Client: The target is a phage protein from Veillonella.

Target sequence: MKKIECNYFGQGQYIYFNISRLAQLEQAIGVKAMELITTVPGLTELLHAFSIGLAHEQRQTPNWYANRIDELLEEGVTFDELSTVVLKALIGSGLLGKKAYAMAFPDEAVESDNEEVKN

Starting binder sequence: LFKGLTENERRAFGIIIAAFAIMYGKTSEEVEELLKARGYEDPKEIVEEGERLAEEYREEYRRR

Computed backbone of the complex, before any changes:
Amino acid sequence: MKKIECNYFGQGQYIYFNISRLAQLEQAIGVKAMELITTVPGLTELLHAFSIGLAHEQRQTPNWYANRIDELLEEGVTFDELSTVVLKALIGSGLLGKKAYAMAFPDEAVESDNEEVKN
Amino acid sequence: LFKGLTENERRAFGIIIAAFAIMYGKTSEEVEELLKARGYEDPKEIVEEGERLAEEYREEYRRR
């Protein structure tokens, strides 16, 4: 999986999903993770995604993230910006297969093909 | 709009969204509306690329 930079909730943080976190997310929101990718996520889904995907940075509830997002919105951060970070992390999980991953992260796919030759 | 993404990244994400929406049974028209809701202004080309990607996944899935 790919770790995505996420500075909204602390400097130098990374959000990511592995299979375990995807399963936790699906259980928490009551829908498949694919539905988050193929729809516009609601607030509840976004809050749980941050709570789970950032659990290694801080162990905080969805409500804690809601309070932080209130502050971010007042500062001019948009819902679309926050949703984009989660979308990148979901695609970066590899759940969608290597074609989708390579399309979303072409620099990493190229580096993977030529990793041993990098100077 | 996906602020903080390059034009290429935004296009790639749209194609991925479209492909999996199609695989899950959405029509092309529904996928256009989904992409418009996510801030794409003219998603027709993205939907077409998504259809091609969906077919690539289906072909891979049919291997035995």
């Amino acid at each position: 999986m790919k770790k995505i930079e996420c500075n909204y909730f602390g400097q130098g943080q990374y959000i990511y999903f592995n299979i375990s976190r995807l399963a936790q997310l699906e259980q928490a929101i009551g829908v498949k993770a694919m539905e988050l990718i193929t729809t516009v996520p609601g607030l509840t889904e976004l809050l749980h995604a941050f709570s789970i995907g950032l659990a290694h940075e801080q162990r905080q509830t969805p409500n804690w993230y809601a309070n932080r997002i209130d502050e971010l919105l007042e500062e001019g951060v948009t819902f679309d910006e926050l949703s984009t970070v989660v979308l990148k992390a979901l695609i970066g999980s590899g759940l969608l297969g290597k074609k989708a991953y390579a399309m979303a992260f072409p620099d990493e796919a190229v580096e993977s093909d030529n990793e041993e030759v990098k100077n | 709009l996906f602020k903080g993404l390059t034009e290429n990244e935004r296009r790639a994400f749209g194609i991925i969204i479209a492909a999996f929406a199609i695989m899950y049974g959405k029509t092309s028209e529904e996928v256009e509306e989904l992409l418009k809701a996510r801030g794409y202004e003219d998603p027709k080309e993205i939907v077409e690329e998504g259809e091609r990607l969906a077919e690539e996944y289906r072909e891979e899935y049919r291997r035995r």

Consultant: Every structure and binding outcome discussed here comes from computation, not measurement.

Client: What happens on changing the binder's alanine 37 to tyrosine and glutamate 60 to leucine?

Consultant: Predicted binding is essentially unchanged, so the starting design remains the template, the one we build on. In helix 2, Tyr37 rests against target Val40, which alanine only grazed. In helix 3, Leu60 gives up glutamate's contact with target Lys99. The gain and loss may cancel.

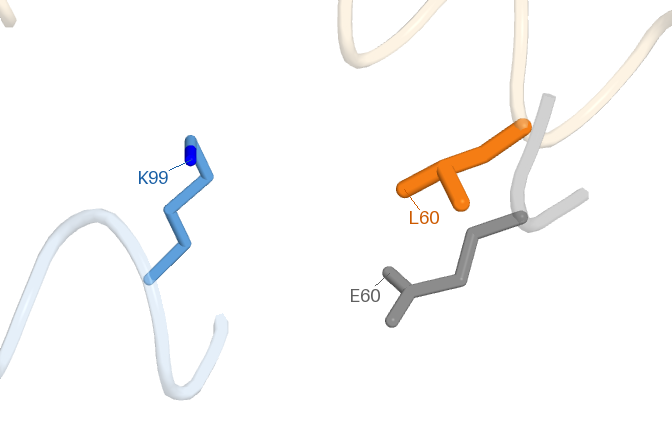
Glutamate 60 to leucine near target Lys99, with the old side chain gray, the new one orange and target residues blue. The close-ups each come from a single predicted structure, whose polar contacts are dashed; only those that persist from model to model count as bonds in the text.

Client: What about glycine 4 to asparagine, in the opening loop?

Consultant: This is a better predicted binder and becomes the template. Neither residue touches the target steadily, though contacts shift elsewhere: binder Ile17 meets target Leu87, and binder Tyr24 replaces Ala21 against target Thr38. Asparagine is less flexible than glycine and may help by restraining the loop.

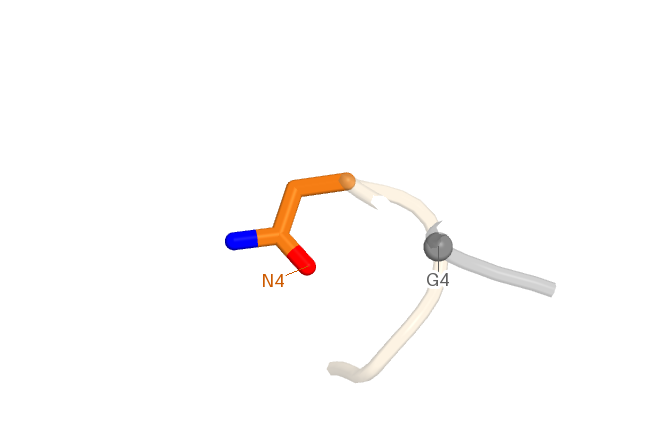
Glycine 4 to asparagine, with no target residue close enough to draw.

Client: And glutamate 9 to tryptophan with glutamate 60 to aspartate?

Consultant: That design comes out far behind in the prediction. In helix 1, Trp9 lies against target Thr84, Lys88 and Ala104 but cannot keep glutamate's salt bridge to Lys88. Asp60 still pairs with target Lys99, so the lost charge and added bulk at position 9 are the likelier cause.

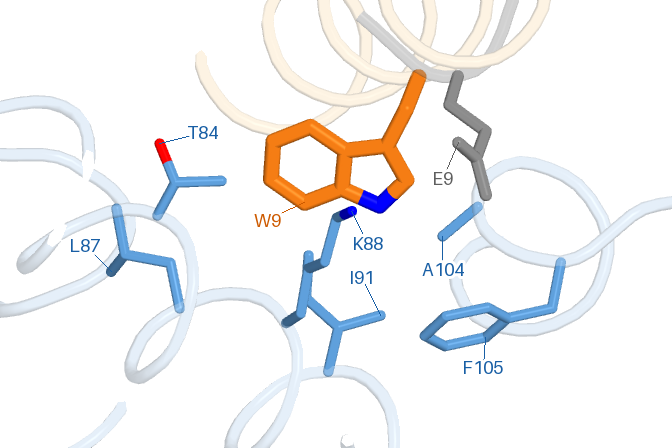
Glutamate 9 to tryptophan beside target Thr84, Lys88 and Ala104.

Client: How does leucine 1 to serine with arginine 38 to phenylalanine fare?

Consultant: The pair is expected to hurt. The terminal residue only brushes the target either way. In helix 2, Arg38 donates hydrogen bonds to the backbone of target Leu36 and Thr39. Phe38 reaches target Thr39, Val40, Pro41 and Leu87, but its ring cannot supply those bonds, which may explain the decline.

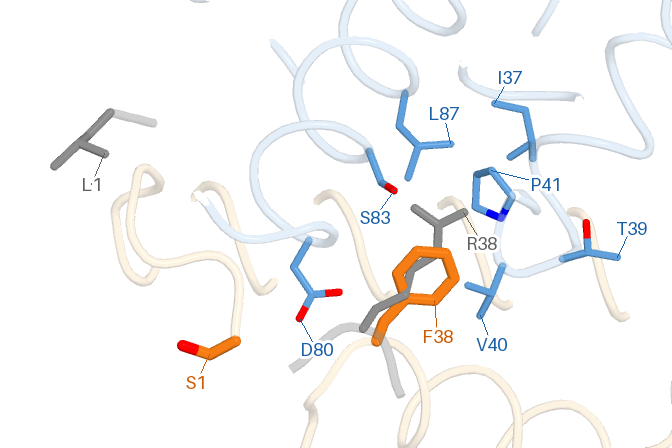
Arginine 38 to phenylalanine and leucine 1 to serine, with target Thr39, Val40, Pro41 and Asp80.

Client: What about phenylalanine 13 to tyrosine and alanine 37 to valine?

Consultant: They are computed to be unfavorable. Phe13, in helix 1, sits among target Leu87, Lys88, Ile91 and Ala104. Tyrosine adds a hydrogen bond to the backbone of Ala104 but loses Leu87, while binder Val37 settles against target Val40. The larger ring may fit poorly, though either mutation could be responsible.

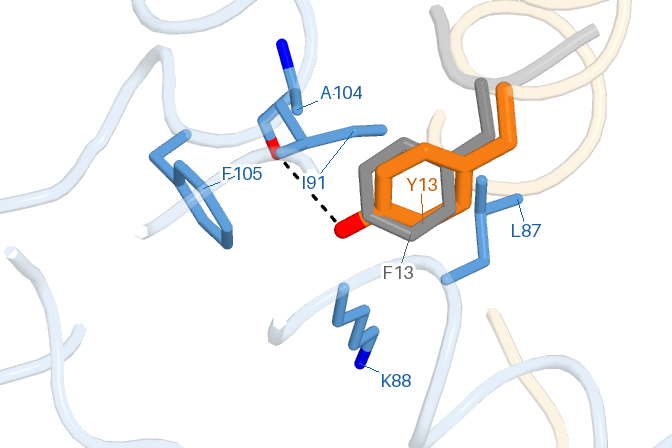
Phenylalanine 13 to tyrosine among target Leu87, Lys88, Ile91 and Ala104.

Client: And isoleucine 17 to leucine with glutamate 56 to arginine?

Consultant: This is a much poorer predicted binder, with no reliable placement on the target from which to read new contacts. In the template, Ile17 in helix 1 touches target Leu87, and Glu56 in helix 3 skims target Lys99. A changed shape at the first site or charge repulsion at the second could matter.

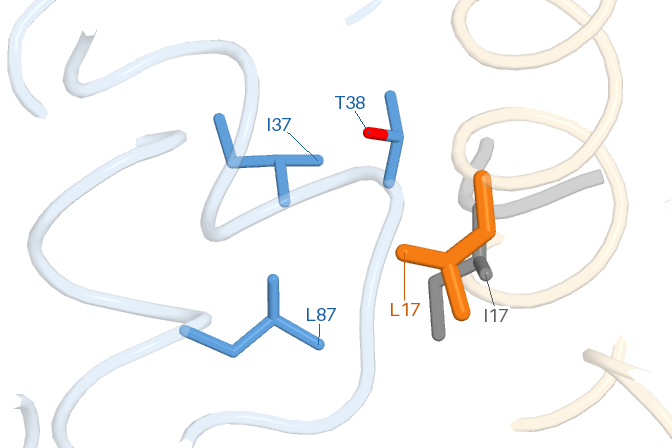
Isoleucine 17 to leucine near target Ile37, Thr38 and Leu87.

Client: What comes of leucine 5 to asparagine plus arginine 38 to isoleucine?

Consultant: They are expected to hurt badly, and the bound arrangement is too uncertain to interpret. The template's loop residue Leu5 leans on target Thr84 and Lys88. Making it polar while removing Arg38's hydrogen-bonding group may weaken separate attachment points at once.

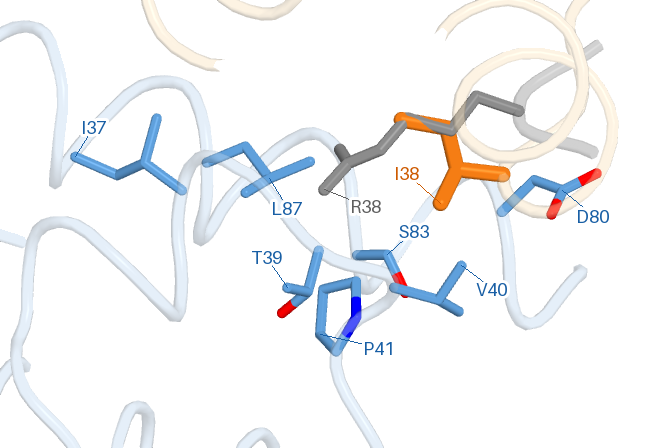
Arginine 38 to isoleucine near target Thr39, Val40 and Pro41.

Client: What does tyrosine 24 to isoleucine do?

Consultant: It comes out behind in the prediction. From helix 1, Tyr24 lies against target Met34 and Thr38, whereas isoleucine hardly reaches either. Binder Ile17 also loses target Leu87. A short, branched side chain seems unable to span this gap.

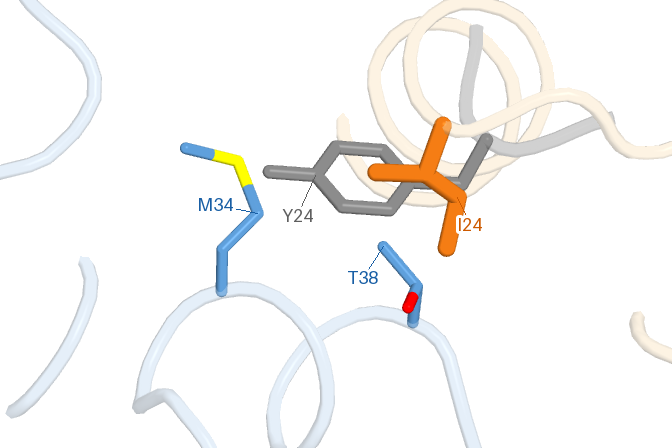
Tyrosine 24 to isoleucine beside target Met34 and Thr38.

Client: How about leucine 34 to phenylalanine and arginine 38 to lysine?

Consultant: The result is a poorer predicted binder. In helix 2, Leu34 touches target Thr38, Thr39 and Val40, but phenylalanine retains only Val40. Lys38 keeps the positive charge yet loses the backbone hydrogen bonds, suggesting that arginine's reach and forked tip matter.

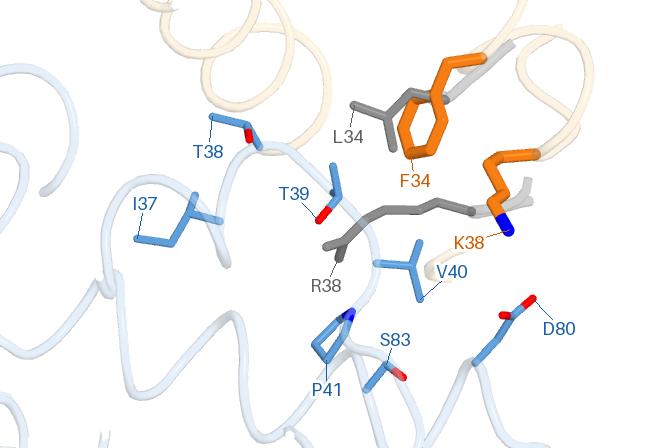
Arginine 38 to lysine and leucine 34 to phenylalanine, near target Thr38, Thr39, Val40 and Pro41.

Client: And alanine 12 to tryptophan with arginine 38 to phenylalanine?

Consultant: That combination is computed to be strongly unfavorable, and no dependable complex emerges. In the template, Ala12 in helix 1 sits against target Met103, where tryptophan may not fit. Arg38's hydrogen-bonding group is also gone, so the causes cannot be separated.

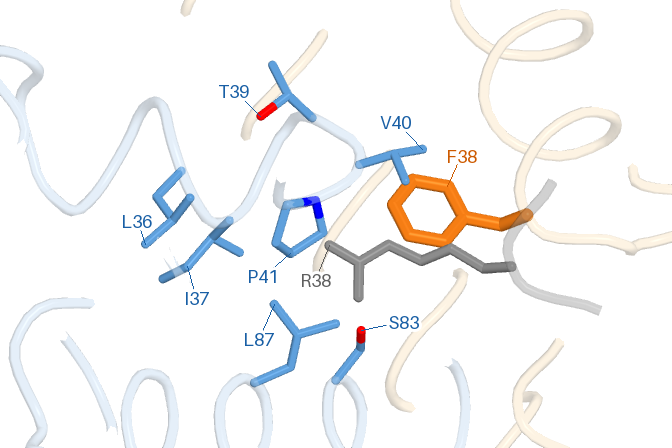
Arginine 38 to phenylalanine near target Leu36, Thr39 and Pro41.

Client: What about phenylalanine 2 to tyrosine with leucine 34 to phenylalanine?

Consultant: The prediction puts this design behind. In the loop, Phe2 rests on target Glu81 and Thr84, while tyrosine merely brushes Glu81. Binder Phe34 again misses target Thr38, and binder Arg38, though unchanged, loses its backbone hydrogen bonds. The ring may be disturbing its neighbor.

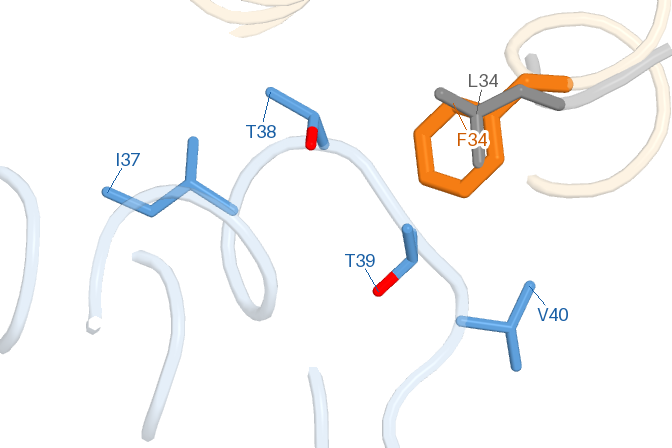
Leucine 34 to phenylalanine beside target Thr38, Thr39 and Val40.

Client: How do phenylalanine 13 to leucine and isoleucine 17 to tryptophan fare?

Consultant: Together they make a far poorer predicted binder. Leu13 touches target Thr84 and Lys88, giving up Leu87, Ile91 and Ala104. Trp17 leaves target Leu87 and hydrogen bonds to the backbone of target Ile37 and Thr39. Binder Ala12 and Leu34 also lose contacts, so the big ring may be displacing the binder.

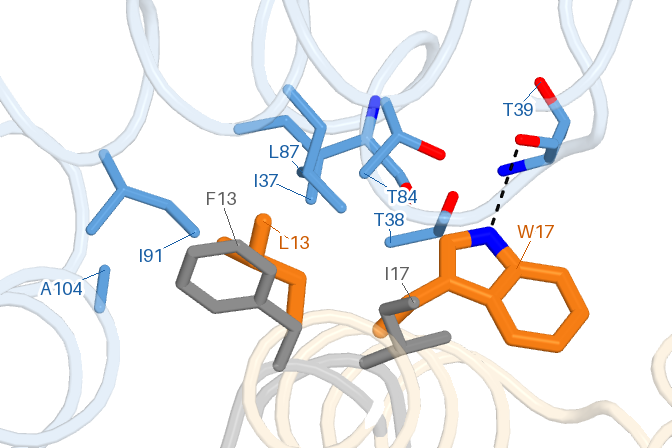
Phenylalanine 13 to leucine and isoleucine 17 to tryptophan, with target Ile37, Thr39, Thr84 and Leu87.

Client: And lysine 3 to arginine with phenylalanine 13 to leucine?

Consultant: This design comes out ahead in the prediction and becomes the template. In the loop, Arg3 reaches target Tyr8, whereas lysine only skimmed target Glu81. Leu13 keeps target Leu87 and Lys88 but drops Ile91 and Ala104. Either mutation could be helping, and the result points to Trp17 as the previous design's problem.

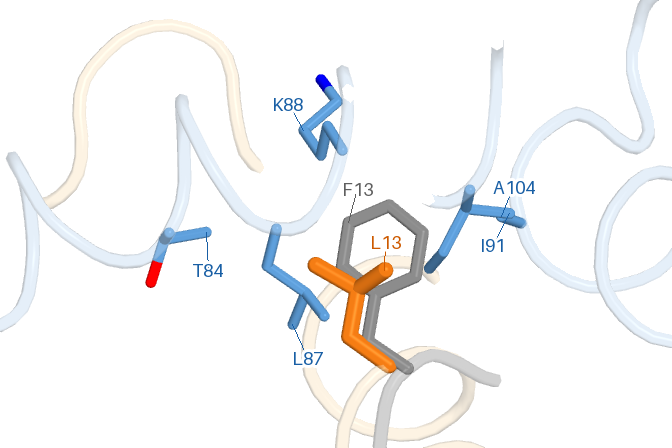
Phenylalanine 13 to leucine near target Leu87, Lys88, Ile91 and Ala104.

Client: What about arginine 10 to phenylalanine and isoleucine 17 to valine?

Consultant: They are expected to help, and both enter the template. In helix 1, Phe10 trades a salt bridge with target Asp80 for a glancing touch on target Thr84. Val17 holds target Leu87 with a smaller side chain. The contacts do not explain the gain.

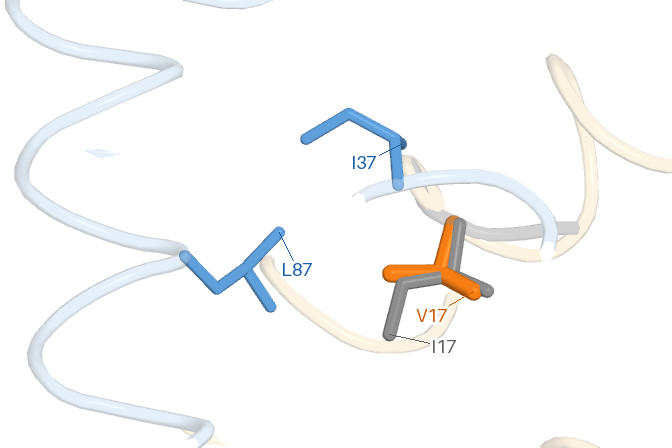
Isoleucine 17 to valine beside target Ile37 and Leu87.

Client: What if we change leucine 13 to phenylalanine, its starting identity?

Consultant: That is computed to be highly unfavorable. Leucine here mainly touches target Lys88, while the ring also reaches target Thr84, Leu87, Ile91 and Ala104. However, binder Leu5 loses its contact with Lys88, a possible sign of crowding. This single mutation shows that the current template favors leucine despite its smaller footprint.

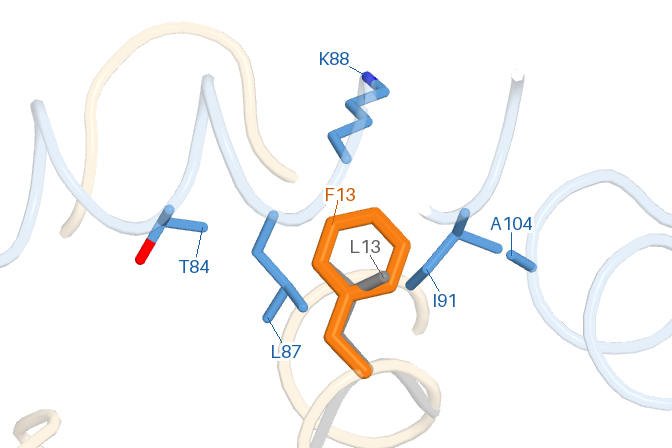
Leucine 13 to phenylalanine among target Thr84, Leu87, Lys88, Ile91 and Ala104.

Client: And leucine 5 to valine with tyrosine 24 to glutamate?

Consultant: The pair gives a better predicted binder, which becomes the template. Glu24 gives up target Met34 but keeps target Thr38 and adds a hydrogen bond to it. Val5 withdraws from target Lys88 and just grazes target Thr84. Meanwhile, binder Glu9 gains a salt bridge to Lys88, and binder Asn4 hydrogen bonds to target Tyr8. These polar links may explain the gain, though neither mutation is isolated.

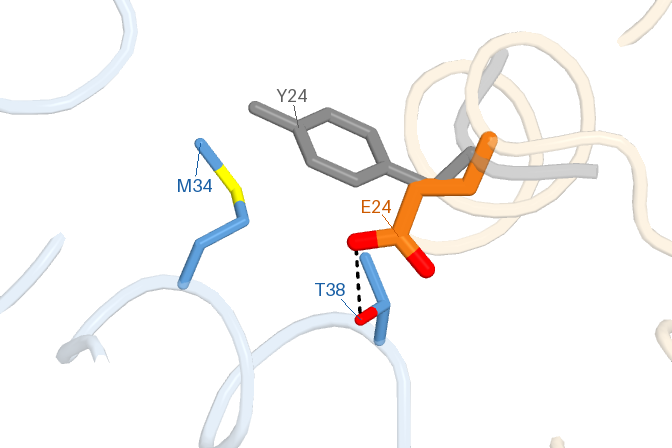
Tyrosine 24 to glutamate near target Met34 and Thr38.

Client: What does tyrosine 57 to tryptophan do?

Consultant: It is expected to hurt, so the template stands. In helix 3, tryptophan extends tyrosine's contact with target Lys99 to Ala100 and Met103. Elsewhere, binder Arg3 shifts toward target Tyr8 and loses its salt bridge to target Glu81, while binder Asn4 loses its hydrogen bond to Tyr8. The larger ring may shift the binder's seating.

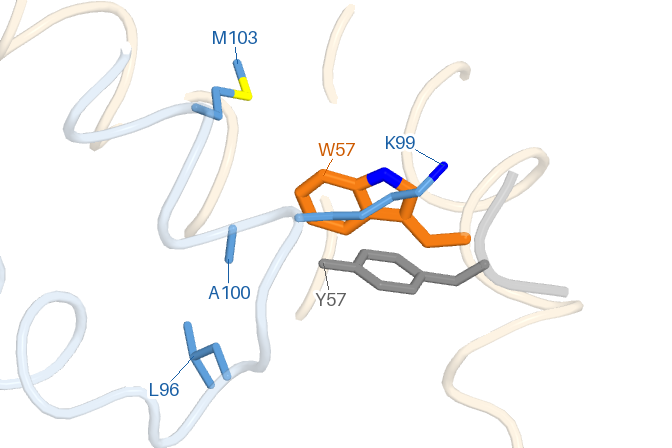
Tyrosine 57 to tryptophan beside target Lys99, Ala100 and Met103.

Client: Which design is best overall?

Consultant: The one carrying Arg3, Asn4, Val5, Phe10, Leu13, Val17 and Glu24. It is a far better predicted binder than the start, and its modelled interface is confident.

Final sequence: LFRNVTENEFRALGIIVAAFAIMEGKTSEEVEELLKARGYEDPKEIVEEGERLAEEYREEYRRR

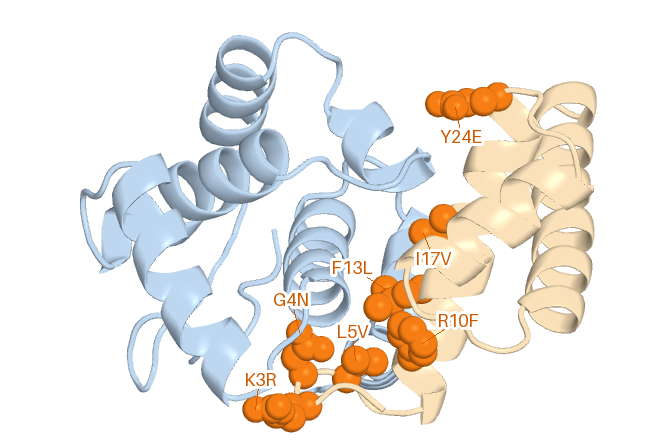
The final complex, with the target pale blue, the binder pale orange and side chains that differ from the start as orange spheres.

Client: So what does this target want from a binder?

Consultant: The predictions favor a nonpolar face on helix 1, with modest aliphatic side chains at its center. Binder Leu13 and Val17 meet target Leu87, Ile15 and Ile16 cover the patch around target Met103, and Phe20 meets target Met34 and Leu96. Those last three binder positions are never varied, so their preferences are untested.

Around that face, the predictions favor well-placed polar groups. Binder Arg38 bonds to the backbone of target Leu36 and Thr39, supported by Leu34, and binder Glu24 bonds to target Thr38. Binder Glu9 pairs with target Lys88, and binder Glu56 and Glu60 with target Lys99, which binder Tyr57 also touches. In the loop, binder Phe2, Arg3 and Asn4 gather around target Glu81, with Asn4 also reaching target Tyr8.

The predictions argue against adding bulk merely to touch more of the target. Every design with a new tryptophan or a replacement for Arg38 falls behind, as do those with Phe34, though most carry a second mutation. The clearest warnings, from single mutations, are against Ile24, Trp57 and restoring Phe13.